# Nanobody recognition of a Reichenbachiella T9SS type A sorting domain

The target is a T9SS type A sorting domain-containing protein from Reichenbachiella sp.

Target sequence: VNNQDLDRAQLYPNPVEQTLHLKPEASMMGAIQVYIFKESGKIVETTTLHKTHLTQVFEIDVQNLNRGLYFVKMINDNTTATFKISKE

Starting nanobody, numbered sequentially along the chain: EVQLVESGGGLVQPGGSLRLSCAASGYTSLIDEMGWYRQAPGKGREFVAAITSGGIIGYADSVKGRFTISRDNSKNTVYLQMNSLRAEDTAVYYCAAYTERLGGKHYWGQGTQVTVSS

Backbone model:
Amino acid sequence: VNNQDLDRAQLYPNPVEQTLHLKPEASMMGAIQVYIFKESGKIVETTTLHKTHLTQVFEIDVQNLNRGLYFVKMINDNTTATFKISKE
Amino acid sequence: EVQLVESGGGLVQPGGSLRLSCAASGYTSLIDEMGWYRQAPGKGREFVAAITSGGIIGYADSVKGRFTISRDNSKNTVYLQMNSLRAEDTAVYYCAAYTERLGGKHYWGQGTQVTVSS
């Protein structure tokens, strides 16, 4: 694992059952808008995270989502990152 | 307990440089991250730069390429080299230390004034 991999955003576990851990990239500080949506584009979850230190990890309860593929978008100011996850 | 003492602030012309230092004392082996925040009059405190004990570094977009954070190899002092300073960089700069094991909270210095003025 190189330094770029350690600084990049990580979502785990994938596949996820109950709790999705989100580690935004290190420099993405402050308020982060998070959207979870289906392949169709239908938004199923929205939340705002407040990141106060570089390696902070957040938890999102996804227990009530149906099994399937989802996308997670994180937005901070004009910075956006999107990840594909599988819900079991 | 962690105490932080900043130094290096001052008055500088646009385009100039300053180097801030922050020395930590107390339970310094428990510090997971040290960094710099700033607060201009009438604004909230905003992130500037930070470095973890493991060497991960982050910068606010507004300072990337102009500011460099670094750390003394024995530890407990961090530096902020500020180049190409602009009027918008005028603020009180606070050193911060994040400690997971001391309650998952930040410790703050008293701040040092940086003024960029013609």

Every structure and effect described here is a computational prediction, and none has been confirmed by experiment.

## 1. E33V

With E33V, predicted binding drops sharply relative to the starting design, which serves as the template. The binder's E33, in CDR1, lies against target H53 and L54 and forms a hydrogen bond to the L54 backbone. Valine is shorter and has no polar group to make that bond, which may explain the loss. The variant has no reliable docked position, so its own contacts are unknown.

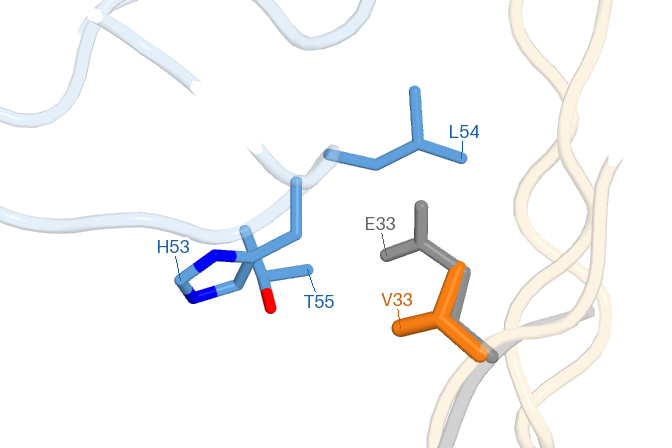
E33V overlaid on the template's pose near target H53, L54 and T55, with the old side chain in gray, the new one in orange and target residues in blue. Throughout, dashed lines are the polar contacts of just the one model drawn; the text follows the consensus of the predictions, so the two can differ.

## 2. T52D

Under T52D, the computed affinity hardly moves, and the template is retained. The binder's T52, in CDR2, rests against target L54, whereas aspartate only grazes L54 and T55. Framework residue F47 also loses its contact with L54. Neither of these contacts with the leucine appears essential in this template.

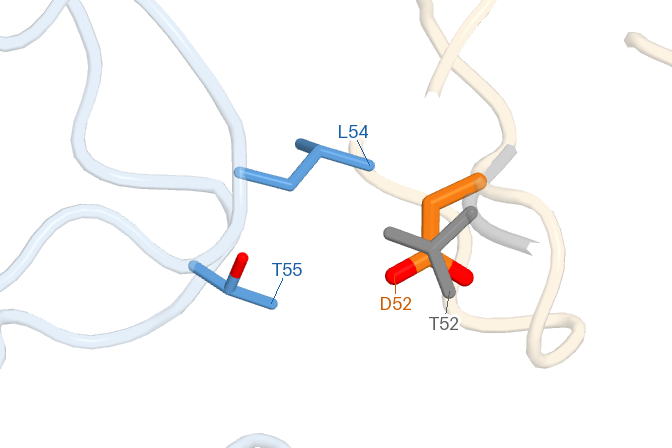
T52D in the binder, beside target L54 and T55.

## 3. Y98T

The model indicates that Y98T greatly weakens the interface. The binder's Y98, in CDR3, both lies against target H53 and hydrogen-bonds to it, a pairing that suits a ring tipped with a hydroxyl. Threonine keeps a hydroxyl but probably lacks the reach and flat surface to engage the histidine. No dependable arrangement of the complex emerges, and Y98 stays.

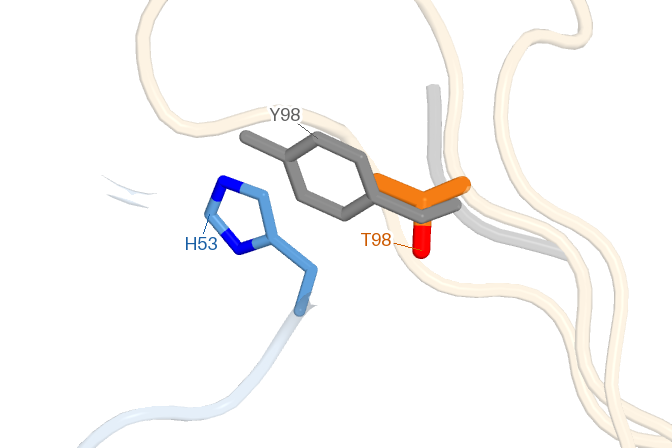
Y98T overlaid on the template's pose, with target H53.

## 4. I56T

The binder with I56T roughly matches the template in predicted binding and does not replace it. Its original I56, in CDR2, makes only glancing contact with target L6, D7, A26, L54 and T55. Threonine forms a hydrogen bond to D7. A new bond need not bring a net gain, perhaps because exposed polar groups give up bonds to water to form it.

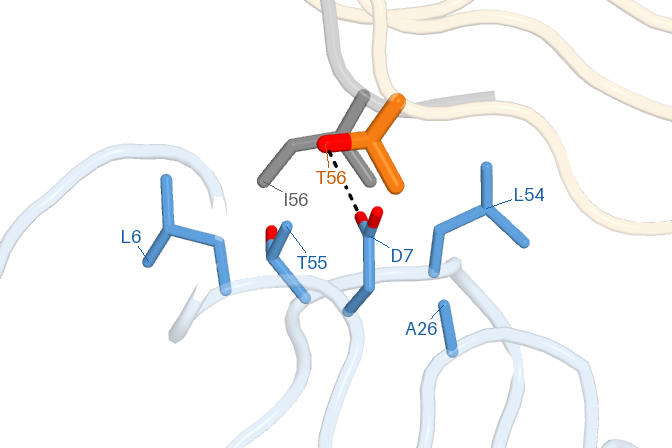
I56T among target L6, D7, A26, L54 and T55.

## 5. I57T

The I57T variant is expected to lose affinity and is set aside. The binder's I57, also in CDR2, brushes target S27 and L54, while threonine brushes D7 and L54. The smaller side chain offers less nonpolar surface, but such faint contacts do not clearly account for the decline.

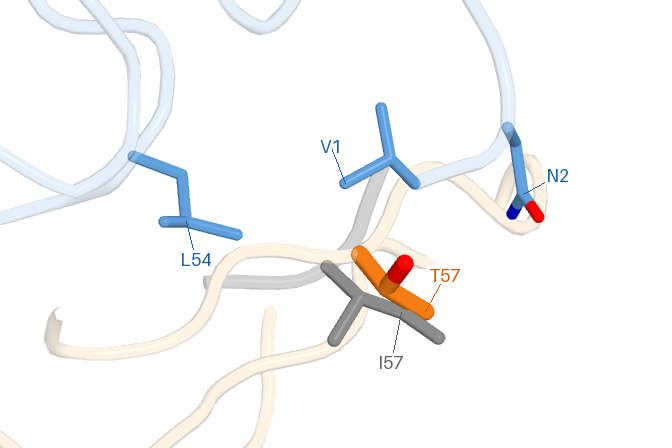
I57T with target V1, N2 and L54.

## 6. Y98S

In the prediction, Y98S seems to hurt binding severely. The template's hydrogen bond and ring contact with target H53 give way to a complex that cannot be placed with confidence. Serine, like threonine, carries its hydroxyl close to the backbone. Together the two variants suggest that a hydroxyl is of little use here without the ring that positions it.

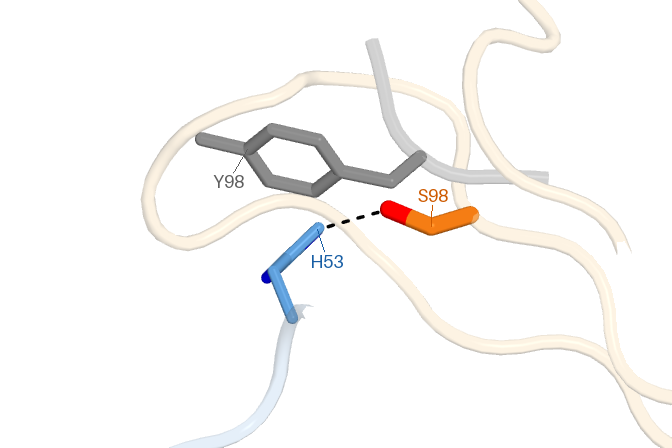
Y98S beside target H53.

## 7. Y59H

Given Y59H, modelled binding stays about level, and the template is unchanged. The binder's Y59, in CDR2, hydrogen-bonds to target S27 through its backbone, and histidine does the same. A main-chain bond can survive a change of side chain, which probably explains the tolerance.

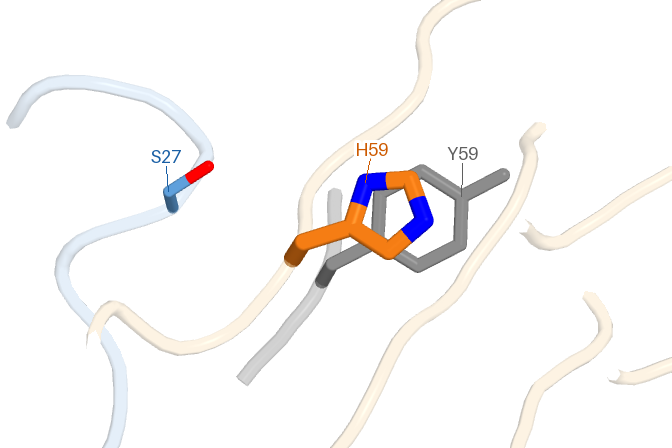
Y59H beside target S27.

## 8. Y98K

Under Y98K, predicted affinity moves steeply downward. Lysine has the length that serine and threonine lack, and it can donate hydrogen bonds, yet the variant finds no convincing fit to the target. A flexible, charged chain appears to be a poor substitute for a rigid ring against target H53. The binder keeps Y98.

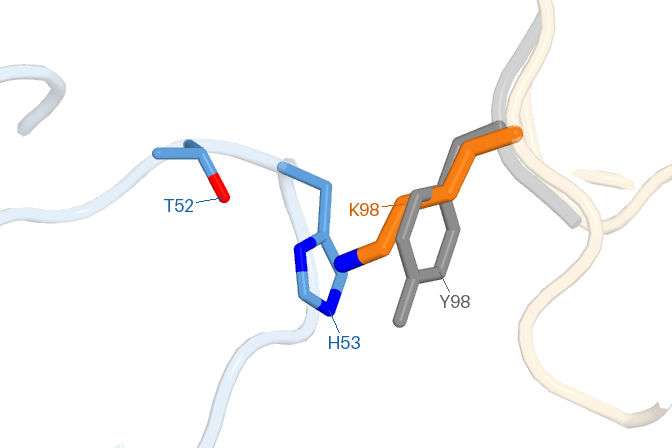
Y98K overlaid on the template's pose, with target T52 and H53.

## 9. H106Y

According to the model, H106Y weakens the interface drastically and is not kept. The binder's H106, in CDR3, sits against target T52 and hydrogen-bonds to its backbone. Tyrosine is also aromatic, but it is longer and places its polar group farther out. The variant's docking is too uncertain to interpret, although the result suggests that the site needs histidine's particular geometry.

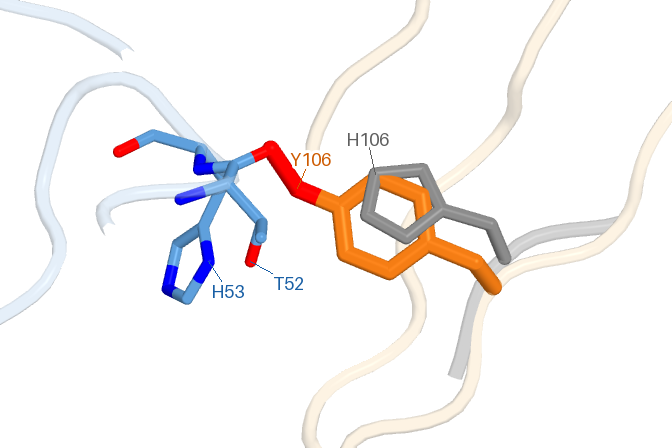
H106Y near target T52 and H53.

## 10. I56R

The binder with I56R is predicted to outbind the template and becomes the new template. Where isoleucine only skims the surface, arginine forms a salt bridge with target D5 and lies against L6. Its long chain suits this patch, offering nonpolar carbons to the leucine and a positive tip to the aspartate. That tip is also close to target K23, a like charge that is evidently tolerated.

Other contacts shift as well. The binder's E33 gains hydrogen bonds to the backbone and side chain of target T55, and the backbone of I57 bonds to target N3, while Y59 loses its bond to S27. The benefit may come from this wider adjustment as well as from the salt bridge.

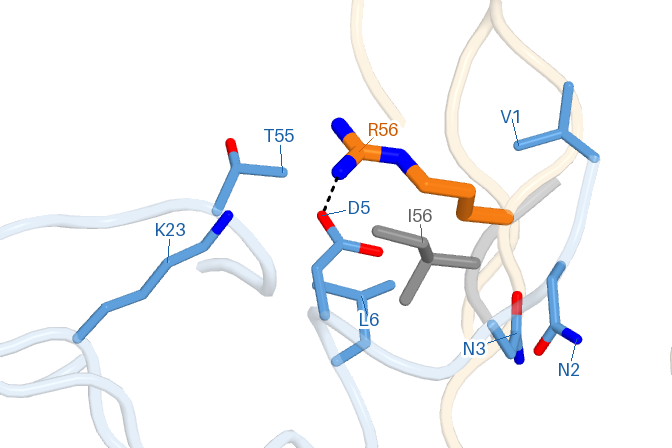
I56R with target residues including N3, D5, L6, K23 and T55.

## 11. E33L

The E33L variant is expected to lose much of the affinity of the R56 template, and it yields no trustworthy complex. The binder's E33 now hydrogen-bonds to target T55 and to the backbone of L54 and T55, besides lying against H53 and L54. Leucine comes closer to glutamate's size than valine does, but cannot supply those bonds either. The position appears to need polar atoms despite the neighboring target leucine.

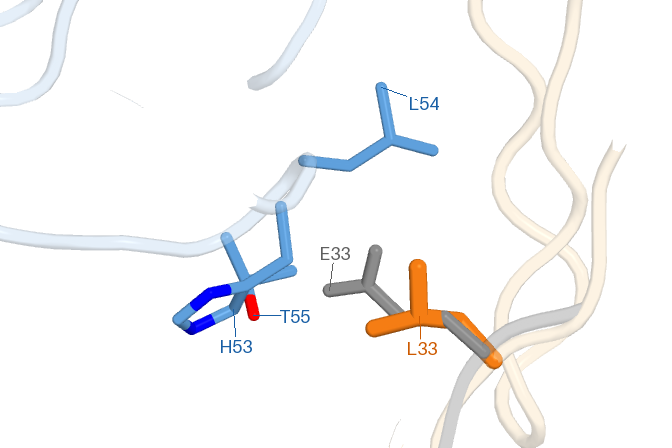
E33L overlaid on the template's pose, with target H53, L54 and T55.

## 12. H106T

H106T seems to do serious harm to computed binding, so H106 remains. Threonine only grazes target T52, without histidine's close contact or its hydrogen bond to the target backbone. Farther away, the binder's I57 loses its backbone bond to target N3, and framework residue D61 loses a bond to target S27. With both a larger and a smaller replacement faring poorly, histidine probably helps set how the whole binder sits.

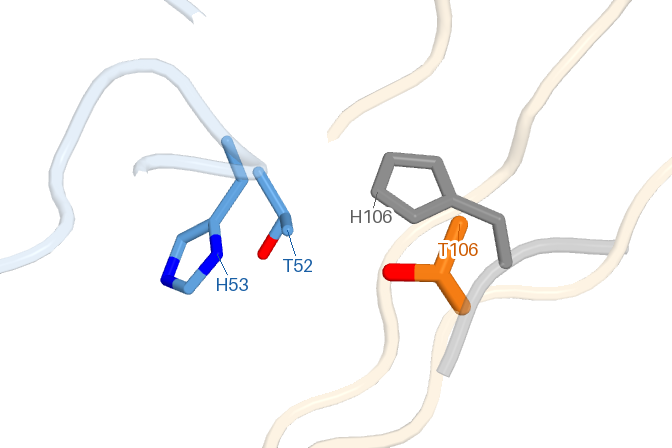
H106T near target T52 and H53.

## 13. R56Y

With R56Y, predicted binding drops, and arginine is retained. Tyrosine settles against target L6, D7, L54 and T55, but the salt bridge to D5 disappears, as does the bond from the binder's I57 backbone to target N3. Broad contact does not appear to make up for these polar interactions. Since isoleucine, threonine and tyrosine all fall short of arginine, a far-reaching positive charge is the likely advantage.

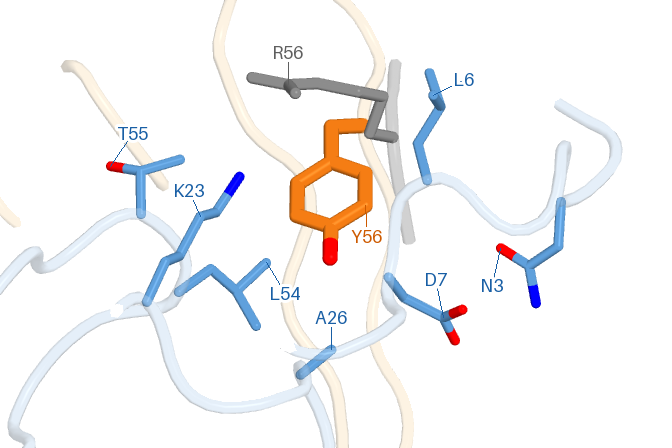
R56Y among target residues including L6, D7, K23, L54 and T55.

## 14. E33D

Under E33D, the modelled affinity falls a long way, and the binder has no well-defined position on the target. Aspartate preserves glutamate's charge but is shorter by one methylene group. It plausibly cannot reach the hydrogen-bonding groups of target L54 and T55 while the rest of the interface stays in place. Charge alone is insufficient, and E33 stays.

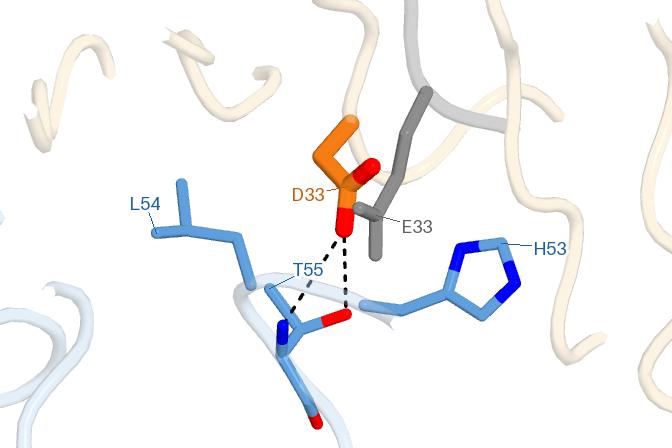
E33D overlaid on the template's pose, with target H53, L54 and T55.

## 15. I57Y

The model finds that I57Y strengthens the interface, and this variant, carrying both R56 and Y57, becomes the template. The binder's backbone bond from position 57 to target N3 persists, and tyrosine now lies against that asparagine as well. A flat ring is a good partner for an amide, and the added contact appears to outweigh the loss of contact between binder F47 and target L54. The earlier decline with threonine is also consistent with a preference for a larger side chain.

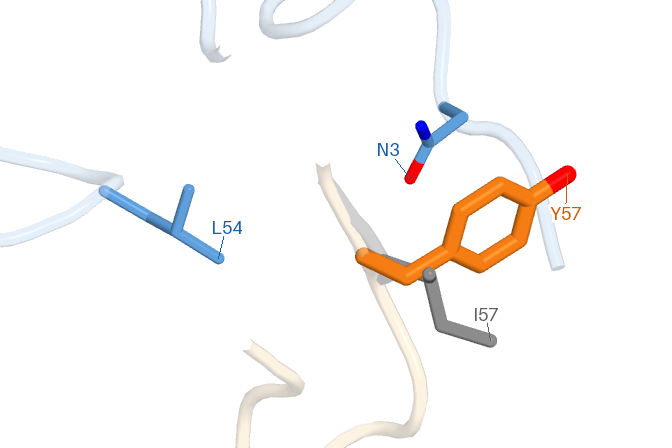
I57Y with target N3 and L54.

## 16. I51V

The binder with I51V about equals the template in predicted affinity and is not carried forward. At this CDR2 position, isoleucine and valine both make only marginal contact with target L54. Removing a carbon while keeping the branched, nonpolar character seems to leave the interface undisturbed.

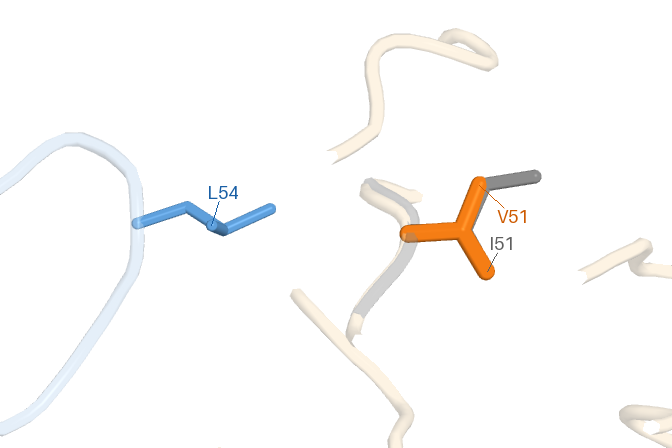
I51V near target L54.

## 17. T52N

The T52N variant is predicted to suffer a large loss of affinity and is discarded. In this template the binder's T52 only lightly touches target L54 and T55, yet with asparagine no credible complex is found. The contacts do not explain this. The similarly sized aspartate is tolerated in the starting design, so the difference could lie in the side chain's chemistry or in the changed template.

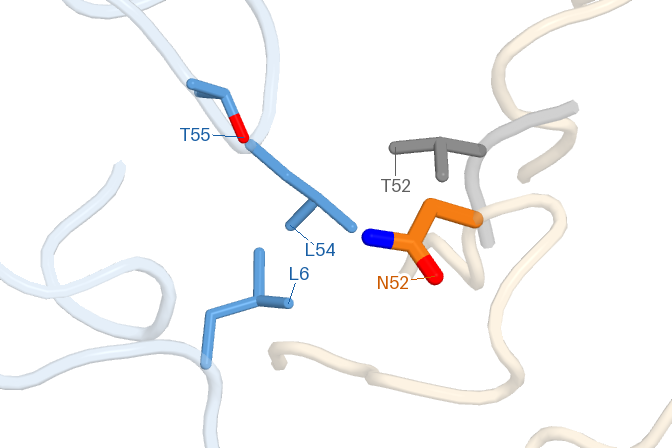
T52N in the binder, near target L6, L54 and T55.

## 18. E33L

Tried in the template that includes Y57, E33L again seems very damaging to predicted binding, and the docking is again unresolved. Leucine cannot reproduce the hydrogen bonds from the binder's E33 to target L54 and T55. The added ring contact at target N3 apparently does not compensate, and glutamate is kept.

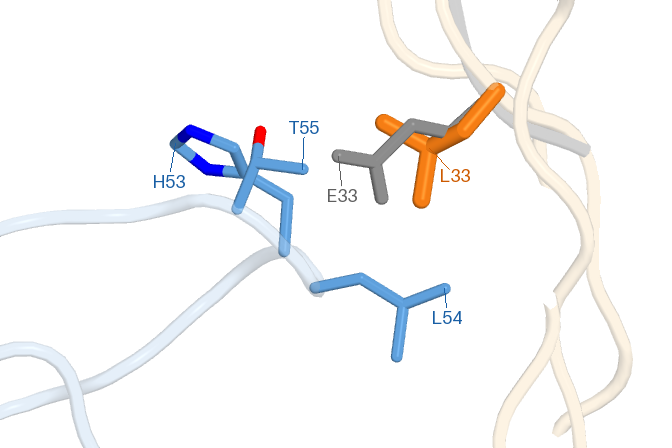
E33L overlaid on the template's pose, beside target H53, L54 and T55.

## The final design and what the target favors

The best design carries I56R+I57Y. Its predicted binding is far better than that of the starting nanobody, and its modelled interface is of moderate confidence.

Final sequence: EVQLVESGGGLVQPGGSLRLSCAASGYTSLIDEMGWYRQAPGKGREFVAAITSGGRYGYADSVKGRFTISRDNSKNTVYLQMNSLRAEDTAVYYCAAYTERLGGKHYWGQGTQVTVSS

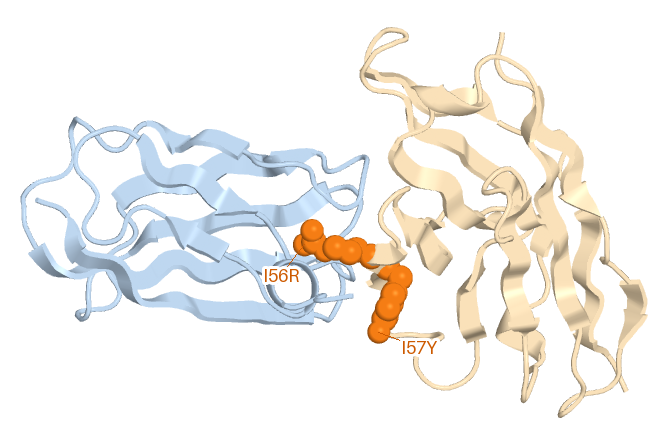
The whole final complex, with the target in pale blue, the binder in pale orange and the side chains that differ from the start as orange spheres.

The predictions favor a binder that closely complements the target loop from T52 to T55. This calls for glutamate at binder position 33, with the reach to hydrogen-bond to L54 and T55; tyrosine at 98, pairing with H53; and histidine at 106, fitting against target T52 and bonding to its backbone. Framework Y37 also bonds to that backbone, A50 meets target L54, F47 meets M29, and D61 bonds to S27 and T79 despite lying near E25, although none of these binder residues is tested by mutation.

The predicted gains come from CDR2, where it faces the start of the target chain. Position 56 favors a long, positive side chain that reaches target D5 and lies against L6, and position 57 favors an aromatic ring against N3. Binder positions 51 and 59 accept the conservative changes tried, without benefit.

The changes to avoid, on these predictions, are nonpolar or shorter residues at binder position 33, small or flexible replacements for the ring at 98, and tyrosine or threonine at 106. Giving up the charge at 56 or shrinking 57 is also unfavorable, and the response to asparagine at 52 shows that even a lightly contacting position may not be free to change.